Designing an antibody Fv against a Campylobacter formyltransferase domain-containing protein

The target is a formyltransferase domain-containing protein from Campylobacter, possibly a single domain of it: MNEVKEIFVSIGRDDINESMGSLLSCGVIDSMDIMALVSAIENRYKKSLDAQFITRDSFESFEAIKDMIDRAFGS

The starting binder, with heavy (H:) and light (L:) chains each numbered sequentially: VH: QVQLVQSGAEVKKPGASVKVSCKASGYAFTAYFLHWVRQAPGQGLEWMGRIYPYNGITKYAPRLQDRVTMTRDTSTSTVYMELSSLRSEDTAVYYCARNYLFGLDYWGQGTTVTVSS VL: DVVMTQSPLSLPVTLGQPASISCKSSQSLVDILGIIALNWFQQRPGQSPRRLIYWASYRDSGVPDRFSGSGSGTDFTLKISRVEAEDVGVYYCMQSVAYPLTFGQGTRLEIK

The two are predicted to dock like this:
């Protein structure tokens, strides 16, 4: 998941790795991180991220974030 | 089953330091943030800070940030909280607690620290 | 800092009767994901706190169903439908929407 890693690095979270799970549930990322991730995703893809995709489950792992991006933007 | 087992009670003089340990078992130690919360006698709960055991990154309560240090040893699944320049108002029970679902789901048994002249 | 205000601070209750504890926050506890970052804890005499409720209304594992949480935004309530002798203790709300994490002052529940 190089693109998700790049997104985390862009918000100052280069400590987050693909091997990590339950990011939100276990407190590894917080609400401010989610706001920054949404903004970084929108800037990278030049598209608005619809609120229906901004859910707890979408932010629990690199795989979940990638899956959300694919569903939202049709990749 | 999740357990957080803390070190024993401490009696300290003003100006000294104390280091309390919290040994975790029954879960993936590095995957969950661990918090420290204290409770002065007859008083409520005060959050002191938290540590991410995976990489040791910390966040401290602003009131305590100049005196508190949190560390971990992943080989023993143990977190430490050290409070320096102790004062009588630091007399409290100190708890470690695991972060899960935006709260503190498992708590250690508490460590009483008494600061007296 | 988010200020958490509990009422009442002392709550004498007759066994078998309901109890209700209020917690109010100085700002909304709803995050960008719609999660309500409000927790309730019980601390029995001489014991560590125990989480009862997370996300304002979800009972933690092993918590009796006589405990229920409700509320949104800034106004939250913990209810005990029928108080038992084992429910004596101090109850705290806590917010986790922002650092530092902050607790209410506590509500001491006693059997009268």
């Amino acid at each position: 998941m190089n693109e998700v890693k790049e997104i985390f690095v862009s918000i100052g979270r280069d400590d987050i790795n693909e091997s990590m799970g339950s990011l939100l549930s276990c407190g590894v990322i917080d609400s401010m991180d989610i706001m920054a991730l949404v903004s970084a995703i929108e800037n990278r893809y030049k598209k608005s991220l619809d609120a229906q995709f901004i859910t707890r489950d979408s932010f629990e792992s690199f795989e979940a974030i990638k899956d959300m991006i694919d569903r939202a933007f049709g990749s | 089953q999740v357990q957080l087992v803390q070190s024993g009670a401490e009696v300290k003089k003003p100006g000294a330091s104390v280091k309390v340990s919290c040994k975790a078992s029954g879960y993936a130690f590095t995957a969950y943030f661990l918090h420290w919360v204290r409770q002065a006698p007859g008083q409520g709960l005060e959050w002191m800070g938290r540590i991410y055991p995976y990489n040791g990154i910390t966040k401290y309560a602003p009131r305590l940030q100049d005196r508190v240090t949190m560390t971990r040893d992943t080989s023993t699944s143990t977190v430490y909280m050290e409070l320096s320049s102790l004062r009588s108002e630091d007399t409290a029970v100190y708890y470690c607690a695991r972060n899960y679902l935006f709260g503190l789901d498992y708590w250690g048994q508490g460590t009483t620290v008494t600061v007296s002249s | 800092d988010v200020v958490m205000t509990q009422s009442p601070l002392s709550l004498p209750v007759t066994l078998g009767q309901p109890a209700s504890i209020s917690c109010k926050s100085s700002q909304s506890l709803v995050d960008i994901l719609g999660i309500i970052a409000l927790n309730w804890f019980q601390q029995r005499p001489g014991q560590s706190p125990r989480r009862l409720i997370y996300w304002a209304s979800y009972r933690d594992s092993g918590v009796p169903d006589r405990f229920s949480g409700s509320g949104s935004g800034t106004d939250f309530t913990l209810k005990i439908s029928r108080v038992e002798a084992e429910d004596v203790g101090v109850y705290y709300c806590m917010q986790s929407v922002a650092y530092p994490l902050t607790f209410g002052q506590g509500t001491r529940l006693e059997i009268k």

All structures and outcomes here come from computation, and none from experiment.

1. Do H:Phe33 to Leu, H:Ile57 to Asn, H:Asn99 to Met and L:Leu33 to Glu together do anything to binding? Prediction: Yes, they weaken it, and the starting design remains the incumbent. The mutant cannot be placed reliably on the target, so its contacts are unknown. L:Leu33, in CDR-L1, normally lies against target Leu24, Ile34, Ile54, Thr55 and Phe59. A charge in that mostly hydrophobic patch is a plausible liability, but any of the four mutations could contribute.

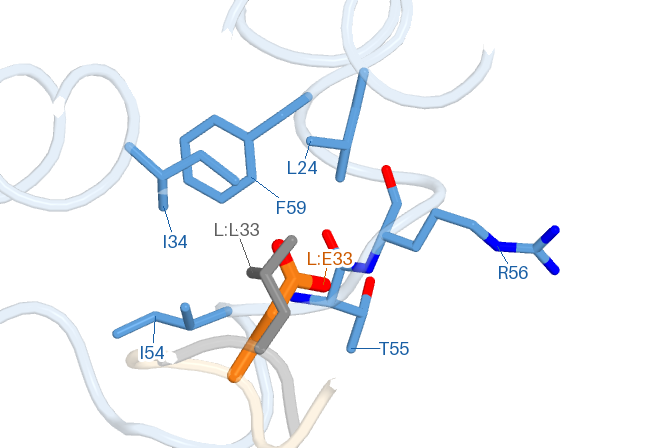
L:Leu33 to Glu near target Leu24, Ile34, Ile54 and Phe59, with the old side chain gray, the new one orange and target residues blue. In every panel, a dashed line is a polar contact in that particular model; some don't hold up in repeat predictions, and the text doesn't count them.

2. Is H:Asn55 to Thr worth making? Prediction: Probably, yes. A gain in binding is expected, and this becomes the incumbent. The CDR-H2 residue trades a hydrogen bond to target Asp15 for packing against it. Elsewhere, H:Tyr52 reaches target Met20, L:Leu33 reaches target Arg56 and L:Tyr99 reaches target Asp30. The compact, branched threonine may let the whole interface settle more closely.

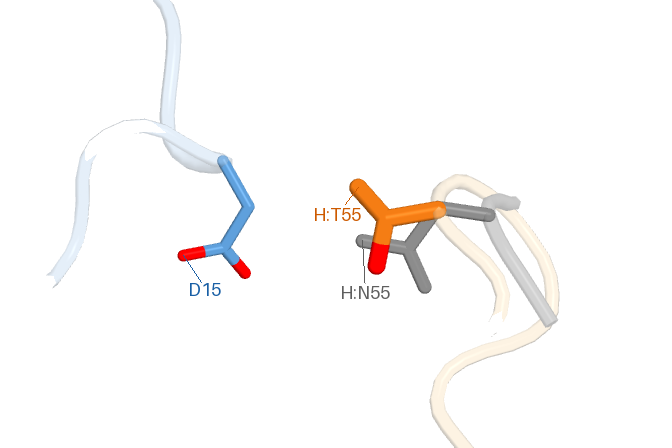
H:Asn55 to Thr beside target Asp15.

3. Is binding lost with H:Phe33 to Ala, H:Leu34 to Met, H:Tyr52 to Ile and L:Val97 to Ile? Prediction: No, it is gained, and all four carry forward. In CDR-H1, H:Ala33 gives up target Val28 but keeps the backbone hydrogen bond to Cys26 and the packing on Gly27. In CDR-H2, H:Ile52 holds target Val28 and releases Met20. The other two positions make little or no contact. New hydrogen bonds join H:Tyr54 to target Ser19 and L:Tyr99 to target Asp30. Removing two rings may ease crowding, though no mutation is tested alone.

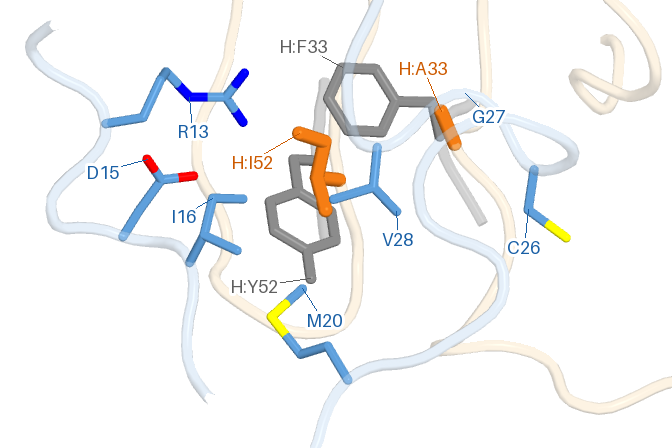
H:Phe33 to Ala and H:Tyr52 to Ile near target Met20, Cys26, Gly27 and Val28.

4. Do L:Ile32 to Phe and L:Leu33 to Phe affect binding at all? Prediction: Yes, they weaken it greatly, so the incumbent stays. L:Phe33 touches the same target residues as the leucine, while L:Phe32 keeps target Ile34 and exchanges Met35 for Ile54. Their neighbor L:Asp31 loses both its hydrogen bond and its packing with target Ser31. Two adjacent rings may be too bulky for CDR-L1 to sit well, even on a hydrophobic surface.

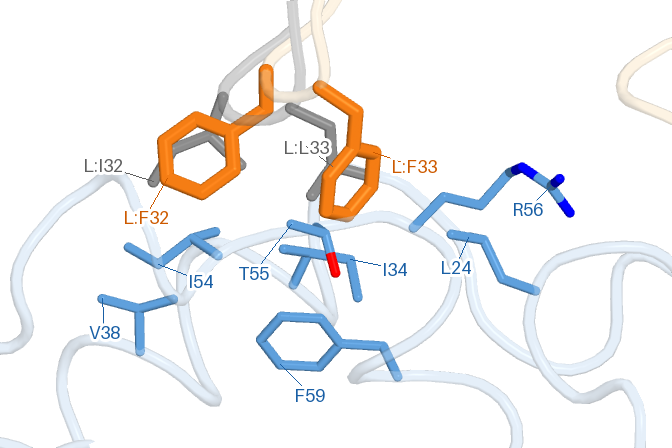
L:Ile32 to Phe and L:Leu33 to Phe near target Leu24, Ile34, Ile54 and Phe59.

5. Consider H:Asn99 to Tyr with L:Ala98 to Gln: worth it? Prediction: Probably, yes. Binding is expected to rise, and both join the incumbent. H:Tyr99, in CDR-H3, rests on target Cys26 and Gly27 just as the asparagine does, and position L:98 in CDR-L3 has no stable contact either way. A ring might fill the space better, but the contacts do not explain the gain. Some even disappear, including the hydrogen bond from L:Tyr99 to target Asp30.

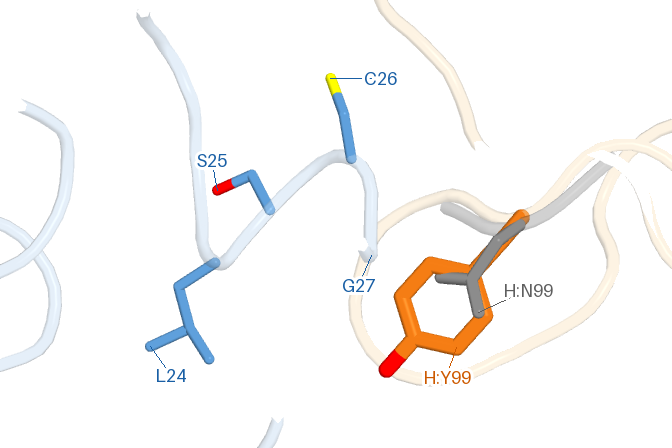
H:Asn99 to Tyr near target Ser25, Cys26 and Gly27.

6. Is binding lost with H:Tyr54 to Phe? Prediction: No, it is preserved, and the incumbent is kept. Removing the hydroxyl from this CDR-H2 residue removes its hydrogen bond to target Ser19, while the ring still lies against Met20. That bond appears to add little, perhaps because water serves the serine equally well.

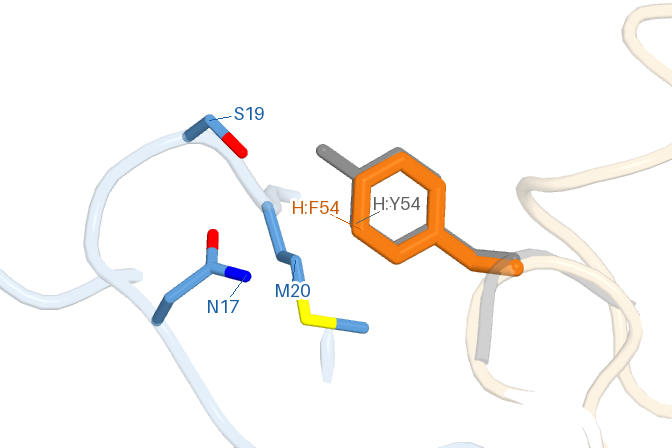
H:Tyr54 to Phe near target Asn17, Ser19 and Met20.

7. Does L:Asp31 to Leu do anything to binding? Prediction: Yes, it weakens it, so the aspartate stays. L:Asp31 packs against target Ser31 and hydrogen bonds to it, whereas leucine has no polar side-chain atoms and only grazes it. L:Leu33 also loses target Ile34. A new backbone hydrogen bond between L:Ile97 and target Ser31 evidently does not compensate. This single mutation suggests that the serine is best met by a polar partner at L:31.

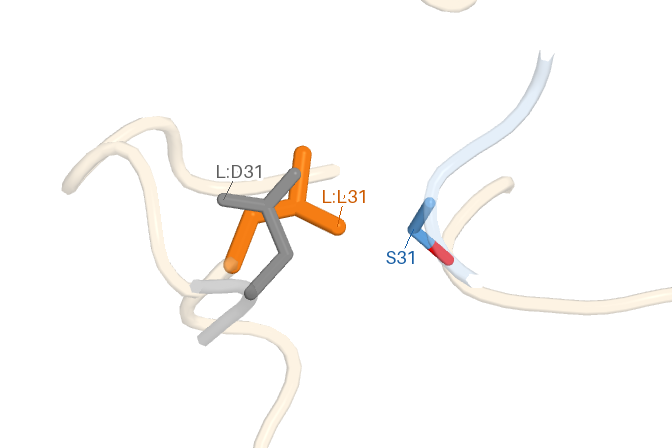
L:Asp31 to Leu beside target Ser31.

8. Are H:Thr55 to Asn, H:Tyr99 to Glu and L:Tyr99 to Ala worth making? Prediction: Probably not; binding is expected to fall, and the incumbent holds. H:Asn55 swaps packing on target Met20 for a hydrogen bond to the Asp15 backbone. H:Glu99 keeps target Gly27 but loses Cys26, and L:Ala99 no longer reaches target Asp30, which forms a salt bridge with H:Lys59 instead. The lost packing may outweigh the new polar contacts.

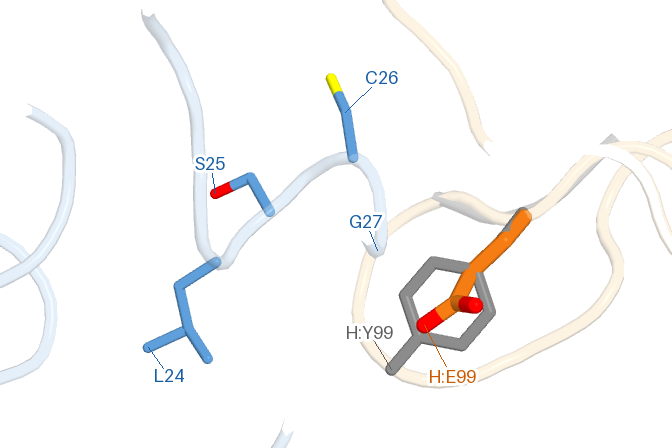
H:Tyr99 to Glu near target Ser25, Cys26 and Gly27.

9. Is binding lost with H:Tyr32 to His and H:Ile52 to Phe? Prediction: Yes, it declines sharply, and neither is kept. H:His32, in CDR-H1, preserves the contact with target Cys26. H:Phe52 touches target Gly27 as well as Val28, while L:Tyr99 loses target Asp30. Taken with trial 3, this hints that a ring at H:52 fits poorly, although the contacts alone do not account for so large a drop.

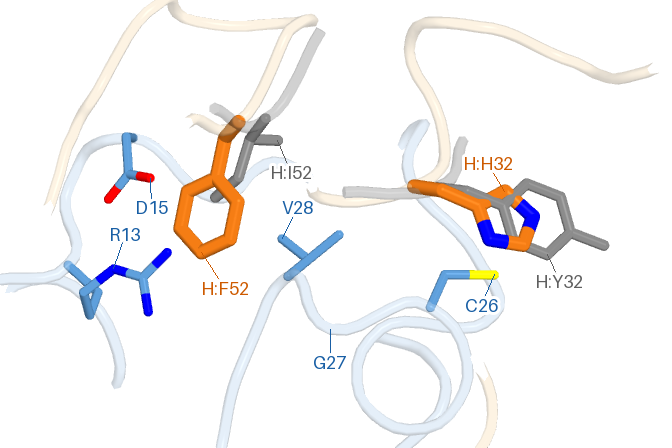
H:Tyr32 to His and H:Ile52 to Phe near target Cys26, Gly27 and Val28.

10. Do H:Ile57 to Asn and L:Leu33 to Thr change binding at all? Prediction: Yes, they strengthen it, giving a new incumbent. H:Asn57, in CDR-H2, still packs on target Asp15 and offers that acid a more polar neighbor. L:Thr33 keeps target Ile54, Thr55 and Arg56 but lets go of Ile34 and Phe59. Meanwhile L:Ile32 gains target Ile54 and L:Gln98 gains target Met32, though L:Ile35 slips off target Arg56. A smaller residue at L:33 may help the light chain settle, but either mutation could be responsible.

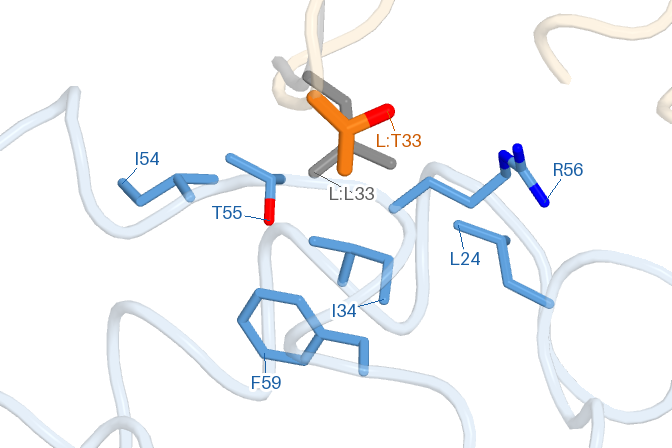
L:Leu33 to Thr near target Ile34, Ile54, Thr55, Arg56 and Phe59.

11. Consider H:Asn57 to Gln with L:Thr33 to Asp: worth it? Prediction: Probably not; binding is expected to fall steeply, and the incumbent stays. H:Gln57 moves from target Asp15 to hydrogen bond with Arg13. L:Asp33 bonds to the backbone of target Arg56 but loses Ile54, and its neighbors lose their packing on target Ser31 and Met35. As in trial 1, an acid beside the hydrophobic patch is a suspect, since stripping water from a charge is costly.

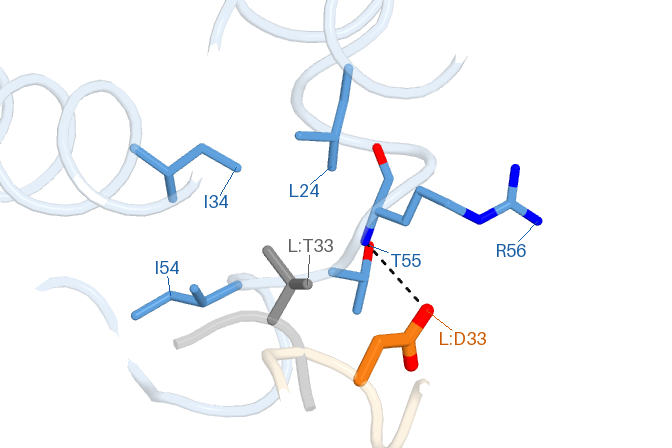
L:Thr33 to Asp near target Ile54, Thr55 and Arg56.

12. Is binding lost with H:Tyr54 to Asn, H:Thr55 to His and L:Thr33 to Ile? Prediction: Yes, it declines, and all three are dropped. H:Asn54 keeps target Met20 without the bond to Ser19. H:His55 adds hydrogen bonds to target Asp15, and L:Ile33 adds packing on target Ile34. These contacts do not explain the decline, though the larger side chains at H:55 and L:33 may carry a cost in fit.

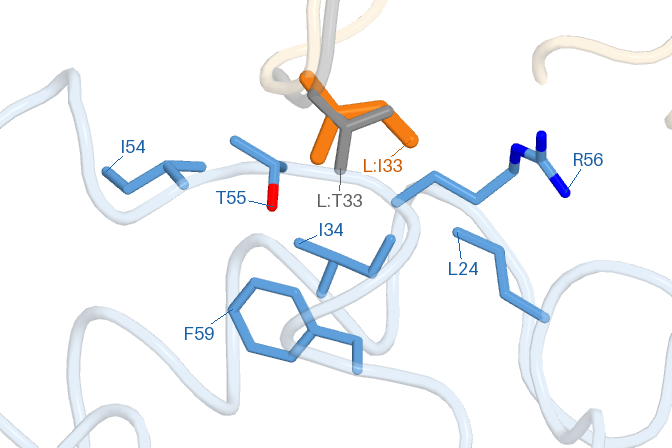
L:Thr33 to Ile near target Ile34, Ile54, Thr55 and Arg56.

13. Do H:Ala31 to Phe and H:Ile52 to Tyr do anything to binding? Prediction: Yes, they weaken it greatly, and the incumbent stands. H:Phe31, in CDR-H1, only brushes target Cys26 and Val28, as the alanine does. H:Tyr52 keeps target Val28 and adds Met20, but H:Thr55 loses that methionine, H:Asn57 loses target Asp15 and L:Gln98 loses target Met32. A ring at H:52 again accompanies a large loss, possibly by displacing its neighbors, though H:Phe31 may share the blame.

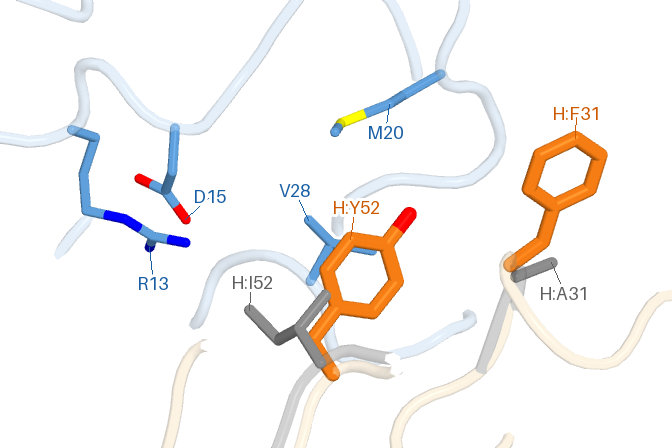
H:Ala31 to Phe and H:Ile52 to Tyr, with target Asp15, Met20 and Val28.

14. Are H:Thr55 to Asn and H:Asn57 to His worth making? Prediction: Not for binding; little change is expected, so the incumbent remains. H:Asn55 replaces packing on target Asp15 and Met20 with hydrogen bonds to Asp15. H:His57 stays against that aspartate, and L:Gln98 loses target Met32. Since trial 2 favors threonine at H:55, either that preference depends on its surroundings or the histidine offsets the reversal.

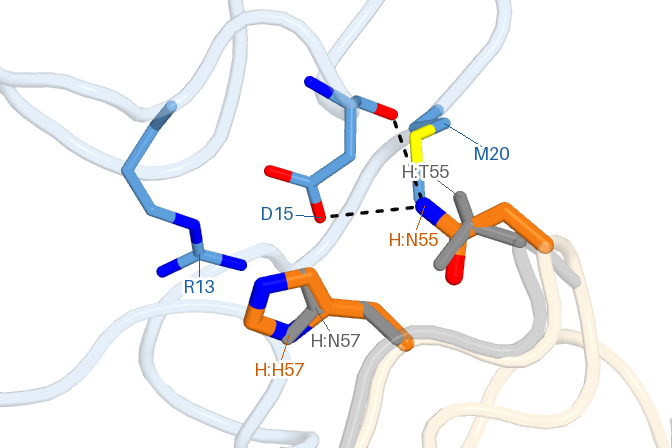
H:Thr55 to Asn and H:Asn57 to His near target Arg13, Asp15 and Met20.

15. Is binding lost with H:Tyr54 to Glu? Prediction: No, it is preserved, and the incumbent keeps its tyrosine. Glutamate gives up the hydrogen bond to target Ser19 but still leans on Met20, presumably through its methylene groups. Together with trial 6, this suggests that neither the hydroxyl nor the ring is essential.

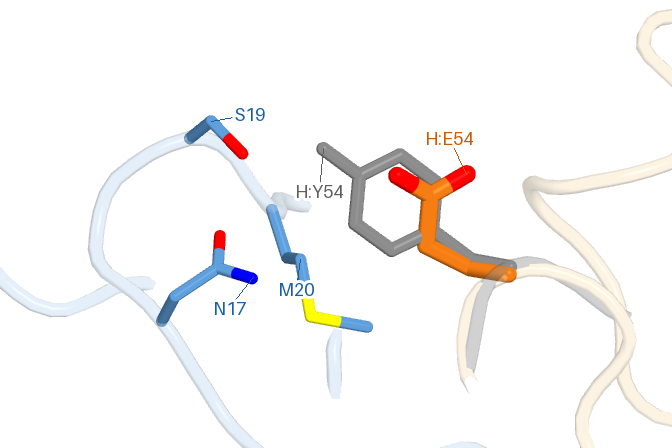
H:Tyr54 to Glu near target Asn17, Ser19 and Met20.

16. Do H:Ala31 to Lys, H:Tyr32 to His and L:Ile35 to Thr affect binding at all? Prediction: Yes, they strengthen it, and all three enter the incumbent. H:Lys31 turns a glancing contact with target Cys26 into packing, and H:His32 stays against the same cysteine. In CDR-L1, L:Thr35 packs on and hydrogen bonds to target Arg56, which the isoleucine hardly reaches. L:Ile32 also gains target Val38, and L:Thr33 gains target Ile34. A hydroxyl plausibly suits the arginine, but the credit cannot be divided. The tolerance of H:His32 here points to H:Phe52 as the likelier problem in trial 9.

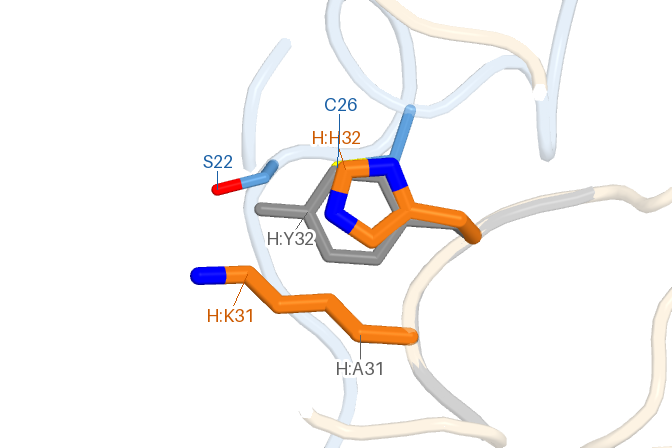
H:Ala31 to Lys and H:Tyr32 to His near target Ser22 and Cys26.

17. Consider H:Tyr54 to Asn, H:Tyr99 to Phe, H:Tyr100 to Phe and L:Tyr99 to Asn: worth it? Prediction: Not for binding; no real change is expected, and the incumbent stays. In CDR-H3, H:Phe99 keeps target Cys26 and Gly27 while losing Ser25, and H:Phe100 keeps target Ser25 and Cys26, so both hydroxyls seem dispensable. H:Asn54 again holds target Met20 without the Ser19 bond, and L:99 is marginal before and after.

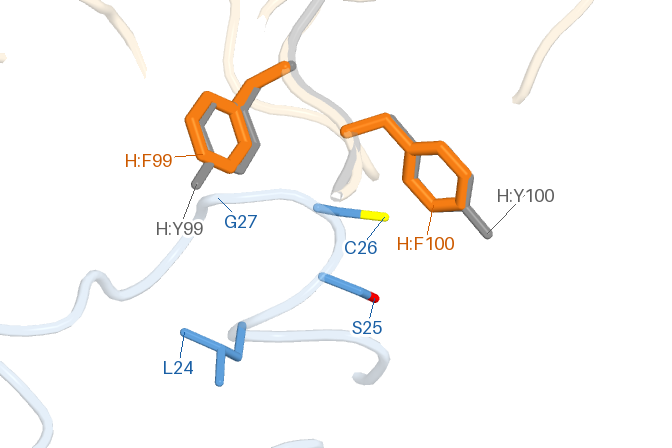
H:Tyr99 to Phe and H:Tyr100 to Phe near target Ser25, Cys26 and Gly27.

The best design is the incumbent from trial 16, which combines the mutations of trials 2, 3, 5, 10 and 16 and is predicted to bind far better than the start: VH: QVQLVQSGAEVKKPGASVKVSCKASGYAFTKHAMHWVRQAPGQGLEWMGRIIPYTGNTKYAPRLQDRVTMTRDTSTSTVYMELSSLRSEDTAVYYCARYYLFGLDYWGQGTTVTVSS VL: DVVMTQSPLSLPVTLGQPASISCKSSQSLVDITGTIALNWFQQRPGQSPRRLIYWASYRDSGVPDRFSGSGSGTDFTLKISRVEAEDVGVYYCMQSIQYPLTFGQGTRLEIK

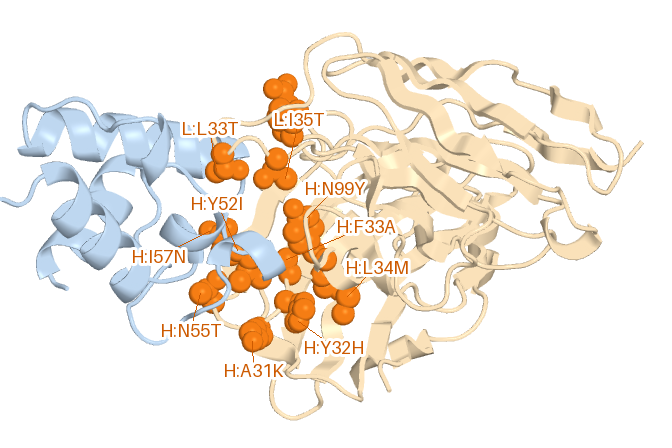
The final complex, with the target pale blue, the binder pale orange and side chains that differ from the start as orange spheres.

The predictions favor a heavy chain that wraps the target from Leu24 to Val28. Backbone hydrogen bonds join H:Ala33 to target Cys26 and H:Leu101 to target Ser25, with H:Lys31, H:His32 and aromatic residues at H:99, H:100 and H:102 packed around them. The better designs pair a small residue at H:33 with an aliphatic one at H:52, and place modest, neutral polar side chains at H:55 and H:57 beside target Asp15. H:54 accepts varied side chains that reach target Met20.

On the light chain, the predictions favor aspartate at L:31 for target Ser31, isoleucine at L:32 for target Ile34, Met35, Val38 and Ile54, and threonines at L:33 and L:35, which join L:Trp55 around target Arg56. They disfavor rings at H:52, paired rings at L:32 and L:33, acids at L:33 or H:99, and leucine at L:31. Of these liabilities only the last is tested alone, so the rest are inferences from grouped mutations. Overall, predicted binding seems to depend more on side chains of fitting size than on added hydrogen bonds.